# Nanobody substitutions against a FeoA-like domain

The target is the ferrous iron transporter FeoA-like domain-containing protein from Aureispira.

Target sequence: MVLTDLNVGEKAIIENFNNPQVELVMTDMGCPLGTTIELYHKTLSNGPISIKTASGNLLAIRSNEAKNLTIRKQ

Starting nanobody (the binder), numbered sequentially: QVQLQESGGGLVQAGGSLRLSCAASGSTFIIIPMGWYRQAPGKEREFVAGILARRRTYYADSVKGRFTISRDNAKNTVYLQMNSLKPEDTAVYYCAVQVTLDLSSGSFKRENMDYWGQGTQVTVSS

Modelled complex:
Amino acid sequence: MVLTDLNVGEKAIIENFNNPQVELVMTDMGCPLGTTIELYHKTLSNGPISIKTASGNLLAIRSNEAKNLTIRKQ
Amino acid sequence: QVQLQESGGGLVQAGGSLRLSCAASGSTFIIIPMGWYRQAPGKEREFVAGILARRRTYYADSVKGRFTISRDNAKNTVYLQMNSLKPEDTAVYYCAVQVTLDLSSGSFKRENMDYWGQGTQVTVSS
């Protein structure tokens, strides 16, 4: 499943990134492959999706970019 | 919300150096992509340098090799070391942050930056 499929409050493990640039940015942000994230907030209108990292940081990602994260729901 | 404060601008002779600082503050601050932009009189604001959360950097071709962007995440501060300054570098320099990430391009497009500082003047005399 991709990040856009996750519901608020659900946790997931990042299994893959759909291109190398997304992987580079997410790894730099502290979210490499195999890390756990929590969906913190998403809007009804394809607005930004916010995730909470294991370290407690909040990241906002454009909805169209969120499809680039392949996840496994915990 | 994020507040940005630039410092380190001034008057310098061509060939000289300046170091700009941008301190970020806010109750919900996170480690986020930050960039420097500049605007000369009568021109549009243009990208200078950007840095992701940790170490990946980007430079405009006009400054590559002369300017270095860095950050100190413990202080929530980003720096722009400007060496070999030229009169055409004269501008107001703005710090900016991207809160909503553009993952695909690593882009520091002006329209993707969510918060801006007040700017600091850099004047390079001949």
């Amino acid at each position: 499943m991709v990040l856009t499929d996750l519901n608020v409050g659900e946790k997931a493990i990042i299994e893959n990134f759909n291109n190398p640039q997304v992987e580079l940015v997410m790894t730099d942000m502290g979210c490499p492959l195999g890390t756990t994230i929590e969906l913190y907030h998403k809007t009804l209108s394809n607005g930004p999706i916010s995730i909470k990292t294991a370290s407690g940081n909040l990241l906002a990602i454009r909805s169209n970019e969120a499809k680039n994260l392949t996840i496994r729901k915990q | 919300q994020v507040q940005l404060q630039e410092s380190g601008g001034g008057l310098v002779q061509a060939g000289g150096s300046l170091r700009l600082s941008c301190a970020a503050s806010g109750s919900t601050f996170i480690i986020i992509p930050m960039g420097w932009y500049r605007q000369a009189p009568g021109k549009e604001r243009e990208f200078v340098a950007g840095i992701l959360a940790r170490r990946r950097t980007y430079y405009a071709d006009s400054v590559k090799g002369r300017f270095t962007i860095s950050r100190d995440n413990a202080k929530n501060t980003v720096y722009l070391q400007m060496n070999s300054l030229k009169p055409e570098d004269t501008a107001v320099y703005y710090c900016a942050v991207q809160v909503t990430l553009d993952l695909s391009s690593g882009s520091f497009k002006r329209e993707n930056m969510d918060y801006w500082g007040q700017g600091t003047q850099v004047t390079v005399s001949s």

All structures and binding changes here are computational predictions, unconfirmed by measurement.

## Variant 1

Q: The starting nanobody is our reference, the best design so far. What happens if we change its Leu52 to Phe and Ser104 to Tyr?

A: Predicted affinity is lower. In the reference, Leu52 in CDR2 rests against target Val25 and Asp28, while Ser104 in CDR3 hydrogen-bonds to target Glu65. The variant cannot be placed reliably on the target. Either aromatic ring might crowd its site.

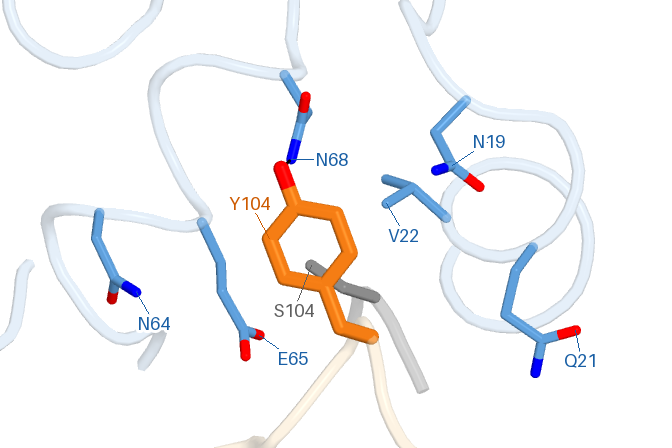
Ser104 to Tyr near target Asn64 and Glu65, with the old side chain gray, the new one orange and target residues blue. Only one of the repeated predictions is pictured each time, with dashes for its possible hydrogen bonds; only those that persist from model to model count as bonds in the text.

## Variant 2

Q: How does the binder respond to Arg54 to Tyr, in CDR2?

A: It ranks about the same, so the reference stays. Tyrosine keeps the backbone hydrogen bond and packing with target Asp28. It gives up arginine's bond to that residue's backbone but adds contact with target Met29, apparently an even trade.

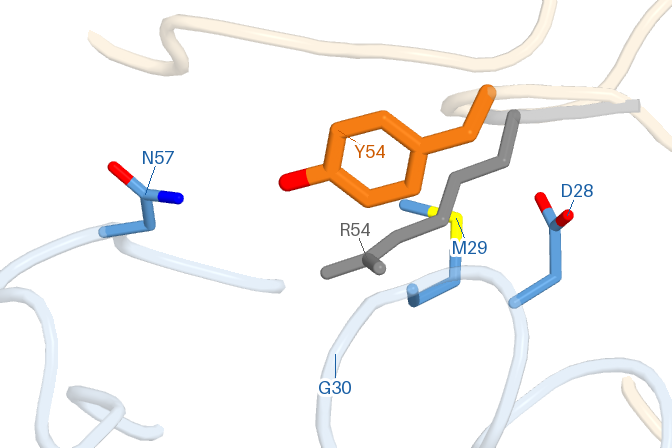
Arg54 to Tyr beside target Asp28 and Met29.

## Variant 3

Q: What about Tyr58 to His together with Leu103 to Ile?

A: The variant is predicted to bind worse. Tyr58 in CDR2 had hydrogen-bonded to target Gln21, and Leu103 in CDR3 lay among target Val22, Val25, Met26, Ile61 and Glu65. Histidine is shorter and isoleucine branches nearer the backbone, but with no dependable model of the complex, neither can be singled out.

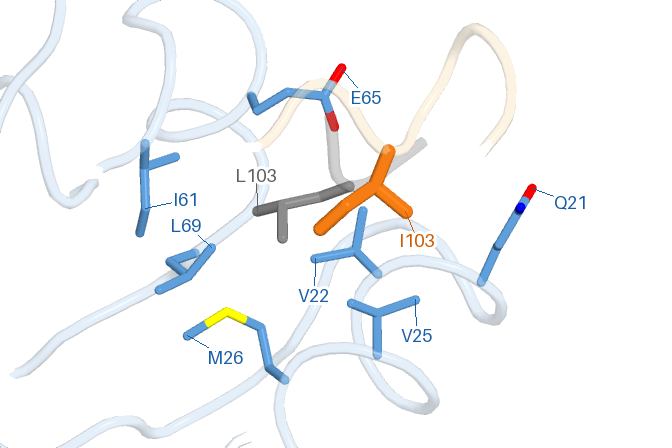
Leu103 to Ile among target Val22, Val25, Met26 and Ile61.

## Variant 4

Q: Suppose we change Arg54 to Ser and Leu103 to Val?

A: Predicted affinity is far lower, and the binding position becomes uncertain. Both side chains shrink, which could weaken contact with target Asp28 and with the hydrophobic patch around target Val22 at once.

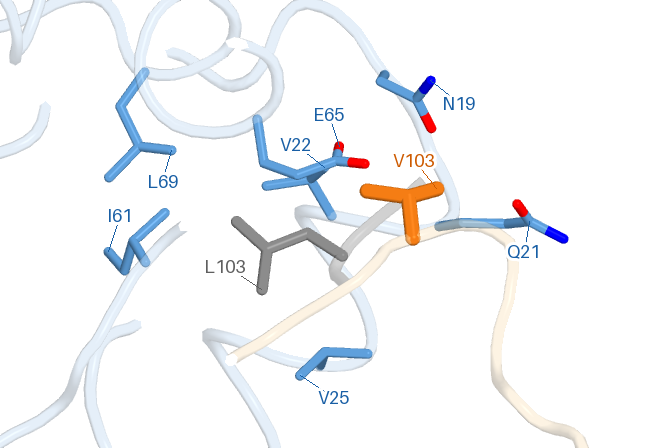
Leu103 to Val near target Val22, Val25 and Ile61.

## Variant 5

Q: What does Ile31 to Leu do in CDR1?

A: Predicted binding is essentially unchanged, and we keep isoleucine. Either residue only grazes target Met29. Leucine also brushes target Asn57, which binder Ile30 now contacts, but these adjustments seem to matter little.

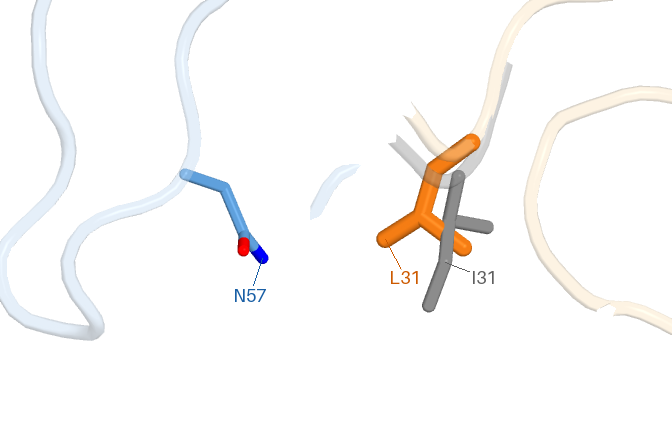
Ile31 to Leu near target Asn57.

## Variant 6

Q: And if Arg54 to Tyr is combined with Thr100 to Ile?

A: The pair is predicted to boost binding and becomes the reference. Tyr54 again meets target Asp28 and Met29. In CDR3, Ile100 lies against target Pro48 and Arg62, as threonine did, and the backbone of binder Leu101 gains a hydrogen bond to Arg62. Since Tyr54 alone was neutral, Ile100 is the likelier contributor, perhaps because a larger nonpolar group suits the proline ring and arginine's carbon chain.

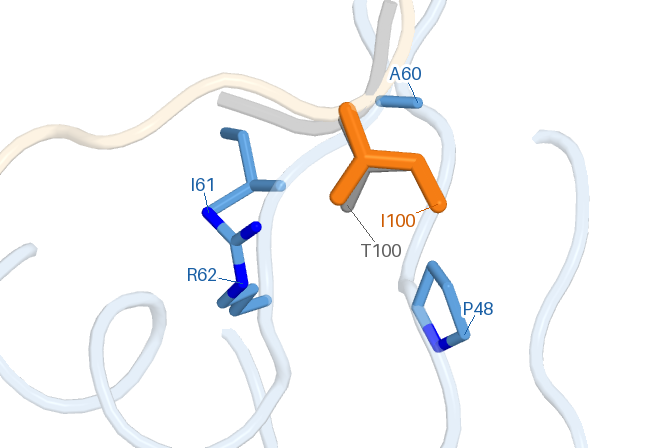
Thr100 to Ile beside target Pro48 and Arg62.

## Variant 7

Q: Where do Leu52 to Ile and Leu101 to Gly leave us?

A: The design ranks far lower, with no trustworthy bound arrangement. Leu101 had touched target Met29 and made backbone hydrogen bonds to target Ala60 and Arg62. Glycine removes the side chain and may loosen that backbone, though reshaping binder position 52 beside target Val25 could also contribute.

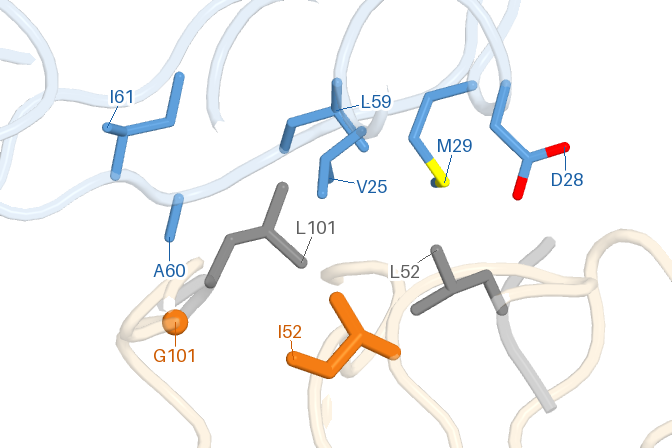
Leu101 to Gly and Leu52 to Ile, with target Val25, Asp28, Met29 and Ala60.

## Variant 8

Q: What follows from returning Tyr54 to Arg while changing Ser104 to Pro?

A: The variant is predicted to bind far worse and cannot be positioned with confidence. Arginine and tyrosine were interchangeable earlier, so suspicion falls on proline. It constrains the loop and lacks both the backbone NH and the hydroxyl that serine can offer target Glu65.

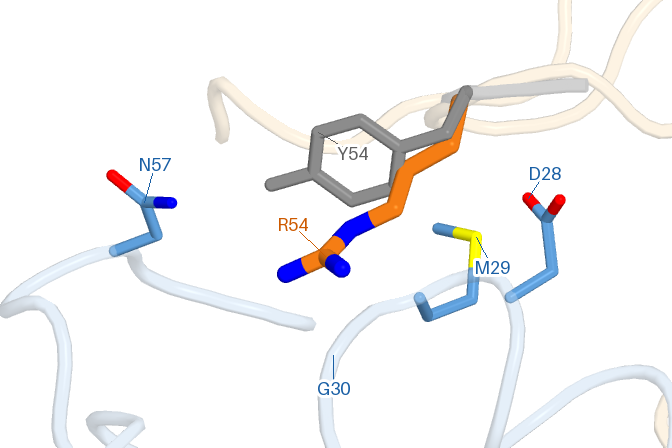
Tyr54 to Arg beside target Asp28 and Met29.

## Variant 9

Q: What is the effect of Ser105 to Gly, in CDR3?

A: Predicted affinity is higher, and Gly105 joins the reference. Serine had no stable target contact, and glycine only skims target Gln21. Elsewhere in the binder, Leu101 gains contact with target Leu59 and Ser104 loses its side-chain bond to target Glu65. Glycine's flexibility may let the loop settle more comfortably.

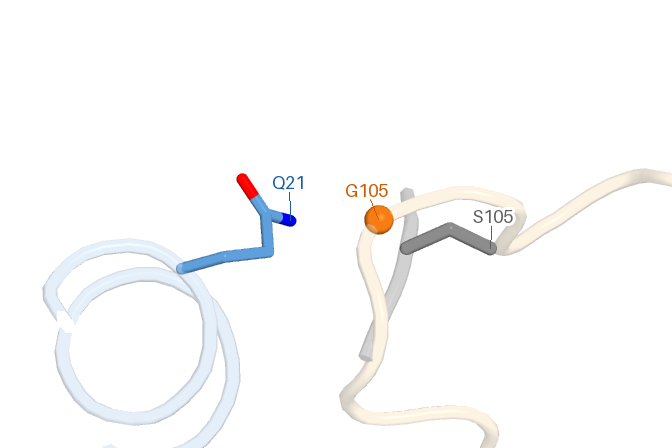
Ser105 to Gly near target Gln21.

## Variant 10

Q: How does Tyr54 to Ser fare alongside Gly105 to Tyr?

A: It ranks lower. Ser54 hydrogen-bonds to target Asp28 but loses tyrosine's packing against Asp28 and Met29. Tyr105 reaches target Val25 and bonds to Asp28, while binder Leu52 loses Val25 and binder Arg55 loses its backbone bond to Asp28. The new contacts, including others from binder Leu101 and Asp102, apparently fail to offset the disturbance to CDR2.

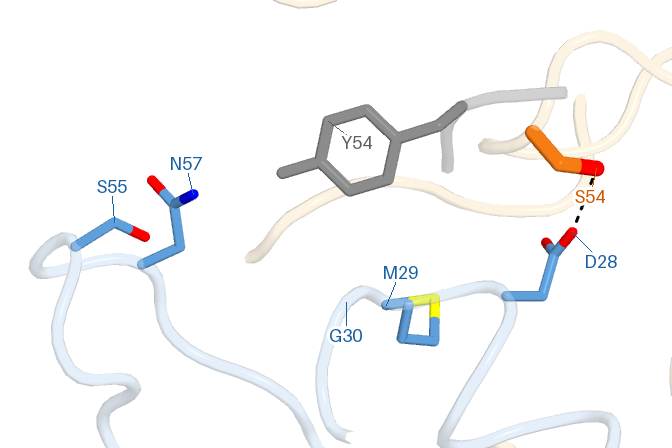
Tyr54 to Ser beside target Asp28 and Met29.

## Variant 11

Q: What does Leu103 to Val do by itself?

A: It is predicted to diminish binding. Valine still meets target Val22, Val25 and Glu65, but loses target Met26 and the backbone bond to Glu65. Binder Leu101 also leaves target Leu59. Although binder Ser104 regains its bond to Glu65, the shorter side chain probably fills this patch less well.

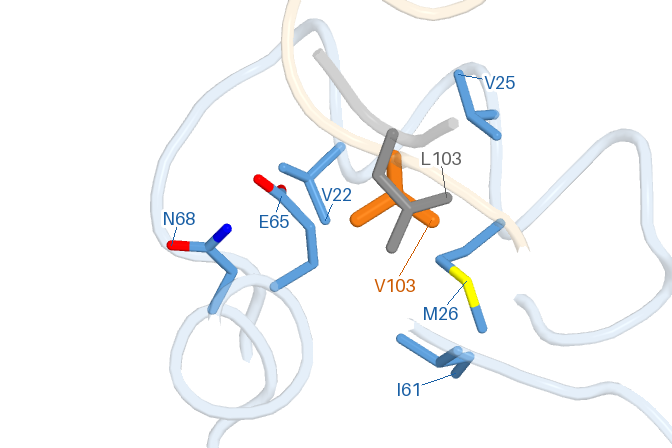
Leu103 to Val among target Val22, Val25, Met26 and Glu65.

## Variant 12

Q: What comes of Ile30 to Leu, in CDR1?

A: The ranking holds about level, so isoleucine stays. Ile30 lies against target Leu58, whereas leucine makes only glancing contact with target Asn57. That packing seems to count for little in this arrangement.

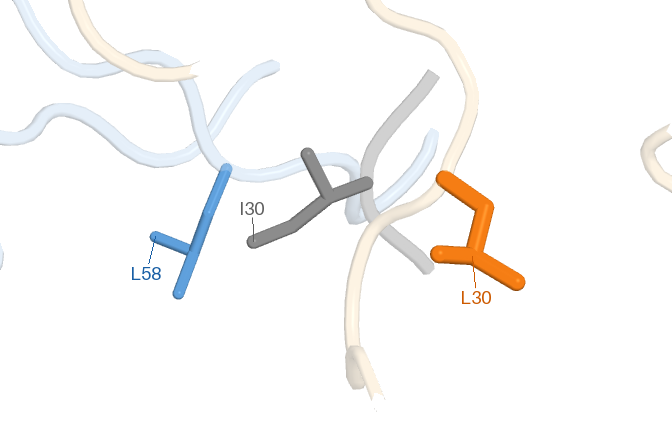
Ile30 to Leu near target Leu58.

## Variant 13

Q: Now take Pro33 to Ala in CDR1 with Ser107 to Pro in CDR3. What results?

A: The variant is predicted to bind far better, and both substitutions enter the reference. Ala33 gives up proline's contact with target Met29, while Pro107 settles against target Gln21, where serine had no lasting contact. Binder Ile30 gains target Met29 and Asn57, plus a backbone-to-backbone hydrogen bond with target Leu58. Some contacts go, including binder Ala53's backbone bond to target Asp28.

Alanine may free CDR1 to approach the target strand, and proline may stiffen CDR3, but their contributions cannot be separated.

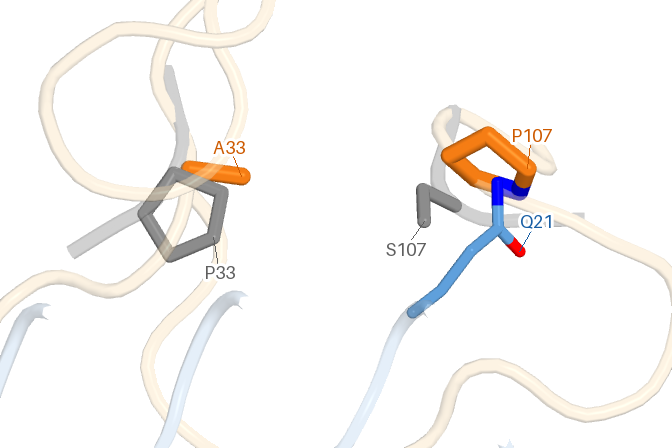
Ser107 to Pro and Pro33 to Ala with target Gln21, the old binder laid onto the new pose.

## Variant 14

Q: Within CDR1, what about Phe29 to Ser and Ile32 to Tyr?

A: Predicted affinity is lower. Phe29 had covered target Ser50, Leu58, Leu59 and Ala60, and serine retains only Leu58. Tyr32 keeps isoleucine's contact with target Val25, adds Met29, Leu59 and Ala60, and bonds to the Ala60 backbone. However, binder Leu101 loses Val25. Lost aromatic coverage or crowding by tyrosine could be responsible.

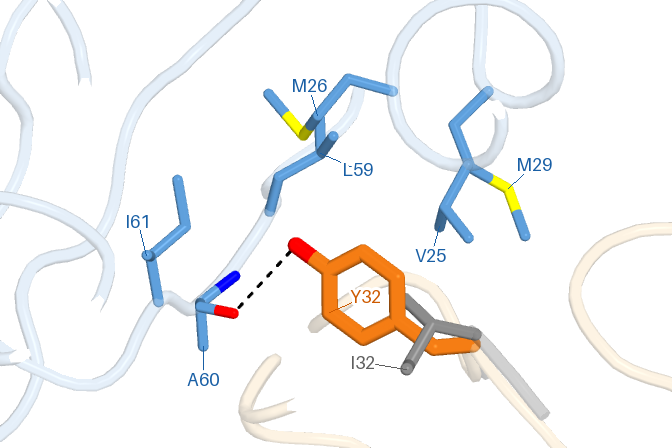
Ile32 to Tyr among target Val25, Met29, Leu59 and Ala60.

## Variant 15

Q: How does Arg55 to Ala combine with Pro107 to Ile?

A: Together they are predicted to diminish binding. Alanine removes a CDR2 salt bridge to target Asp28, and isoleucine touches target Gln21 more faintly than proline did. Binder Ile32, Leu52 and Ala53 all lose target Val25, with Ile32 shifting to target Met29 and Leu59. Either substitution could drive this rearrangement.

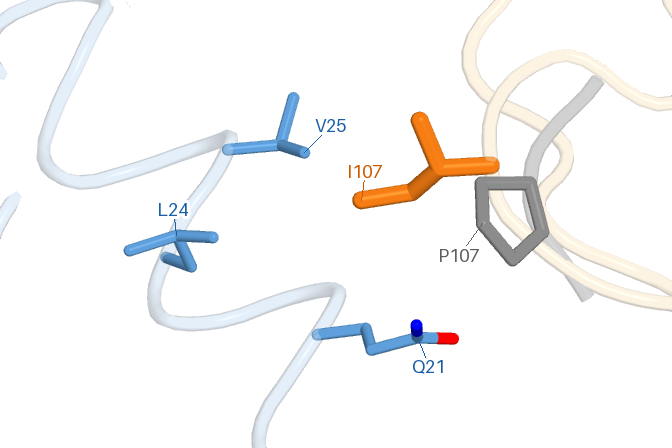
Pro107 to Ile near target Gln21 and Val25.

## Variant 16

Q: What if we change only Arg55 to Lys?

A: Predicted affinity is about the same, and arginine stays. Lysine keeps the positive charge but just grazes target Asp28. The salt bridge itself therefore looks dispensable, although a nearby positive charge may still help.

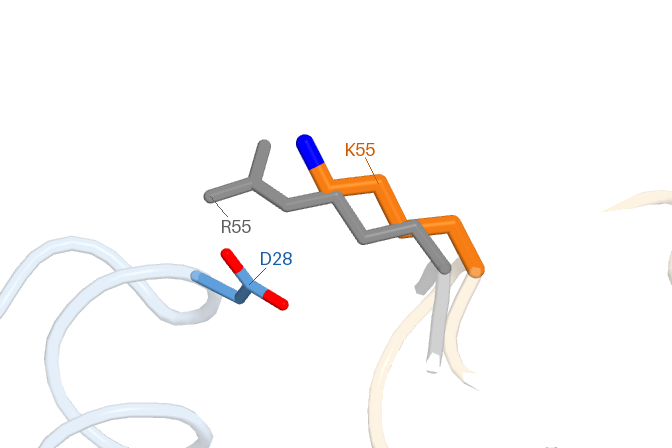
Arg55 to Lys beside target Asp28.

## Variant 17

Q: What happens with Ile31 to Thr and Tyr54 to Ser?

A: The design is predicted to bind worse. Thr31 loses a marginal contact with target Met29. Ser54 touches and hydrogen-bonds to target Asp28, but loses Met29 and the backbone bond to Asp28. Binder Leu52 and Ala53 also leave target Val25. Position 54 may need a large side chain, though serine always appears with another substitution.

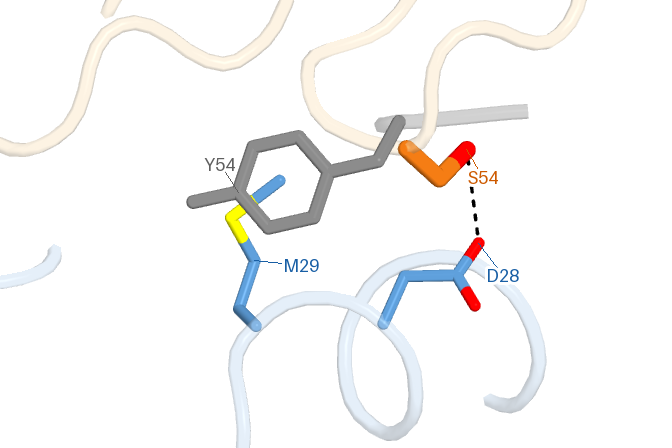
Tyr54 to Ser beside target Asp28 and Met29.

## Variant 18

Q: How does the binder take Leu103 to Gln?

A: It ranks lower. Glutamine preserves contact with target Gln21 and Val22 and the backbone bond to target Glu65, and adds target Val25. Yet binder Ala53 loses packing, and binder Arg55 its salt bridge. A polar amide is probably a poor match for this largely hydrophobic surface.

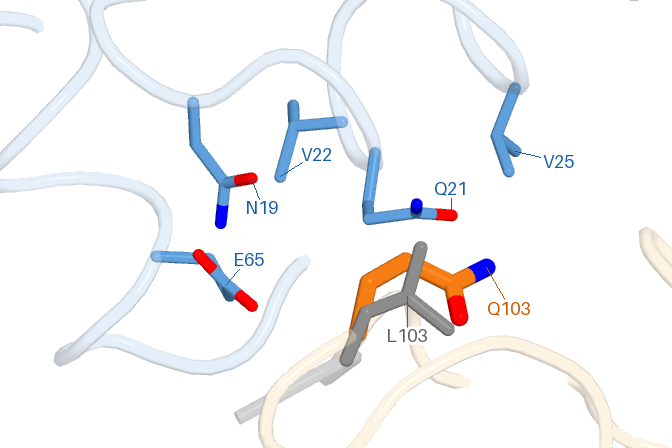
Leu103 to Gln near target Gln21, Val22, Val25 and Glu65.

## Variant 19

Q: What does Ser104 to His change?

A: Predicted binding is little altered, so serine stays. Histidine replaces the backbone bond to target Glu65 with a faint contact. Binder Asp102 loses its bond to target Asn64, while binder Ile32 gains target Met29. Position 104 apparently has room for some extra bulk.

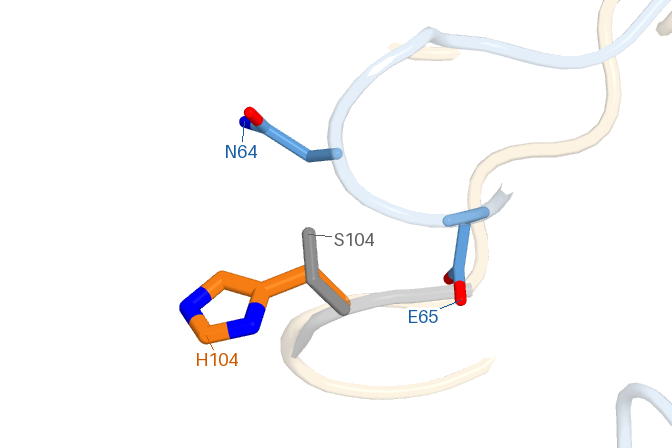
Ser104 to His near target Asn64 and Glu65.

## The resulting design

The best design is variant 13, which carries Pro33 to Ala, Arg54 to Tyr, Thr100 to Ile, Ser105 to Gly and Ser107 to Pro. It is predicted to bind far better than the start, with a confidently modelled interface.

Final sequence: QVQLQESGGGLVQAGGSLRLSCAASGSTFIIIAMGWYRQAPGKEREFVAGILAYRRTYYADSVKGRFTISRDNAKNTVYLQMNSLKPEDTAVYYCAVQVILDLSGGPFKRENMDYWGQGTQVTVSS

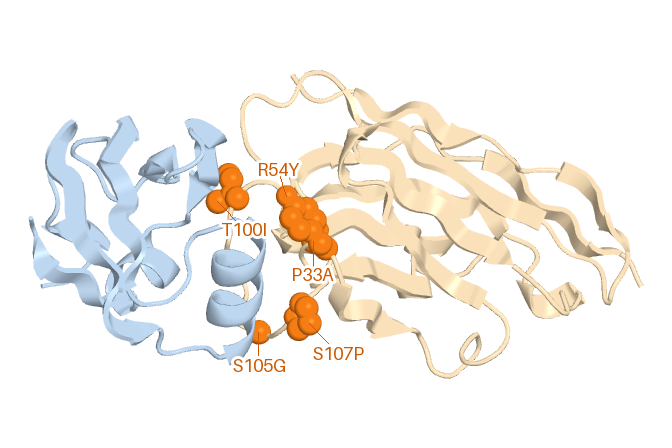
The final complex, with the target pale blue, the binder pale orange and side chains that differ from the start as orange spheres.

## What this target wants from a binder

The predictions favor nonpolar CDR3 side chains supported by backbone hydrogen bonds. Binder Ile100 covers target Pro48, Ile61 and Arg62. Binder Leu101 meets target Val25, Met26 and Ile61 while pairing with the Ala60 and Arg62 backbone, and binder Asp102 forms a salt bridge with Arg62. Beside target Val22, binder position 103 does best with leucine. Glycine at 105 is favored, as is the combination of Ala33 and Pro107.

In CDR1, the best model lays Phe29 and Ile30 along the target strand from Asn57 to Ala60. In CDR2, it places Leu52 against target Leu24 and Val25, a large residue at 54 and a positive one at 55 beside target Asp28, and Tyr58 at target Gln21.

The predictions argue against shorter or polar residues at binder position 103. They also discourage serine at 29 or 54, glycine at 101 and proline at 104, although these appear only in paired substitutions. Extra contacts offer no assurance of higher predicted affinity when they come at the expense of existing packing.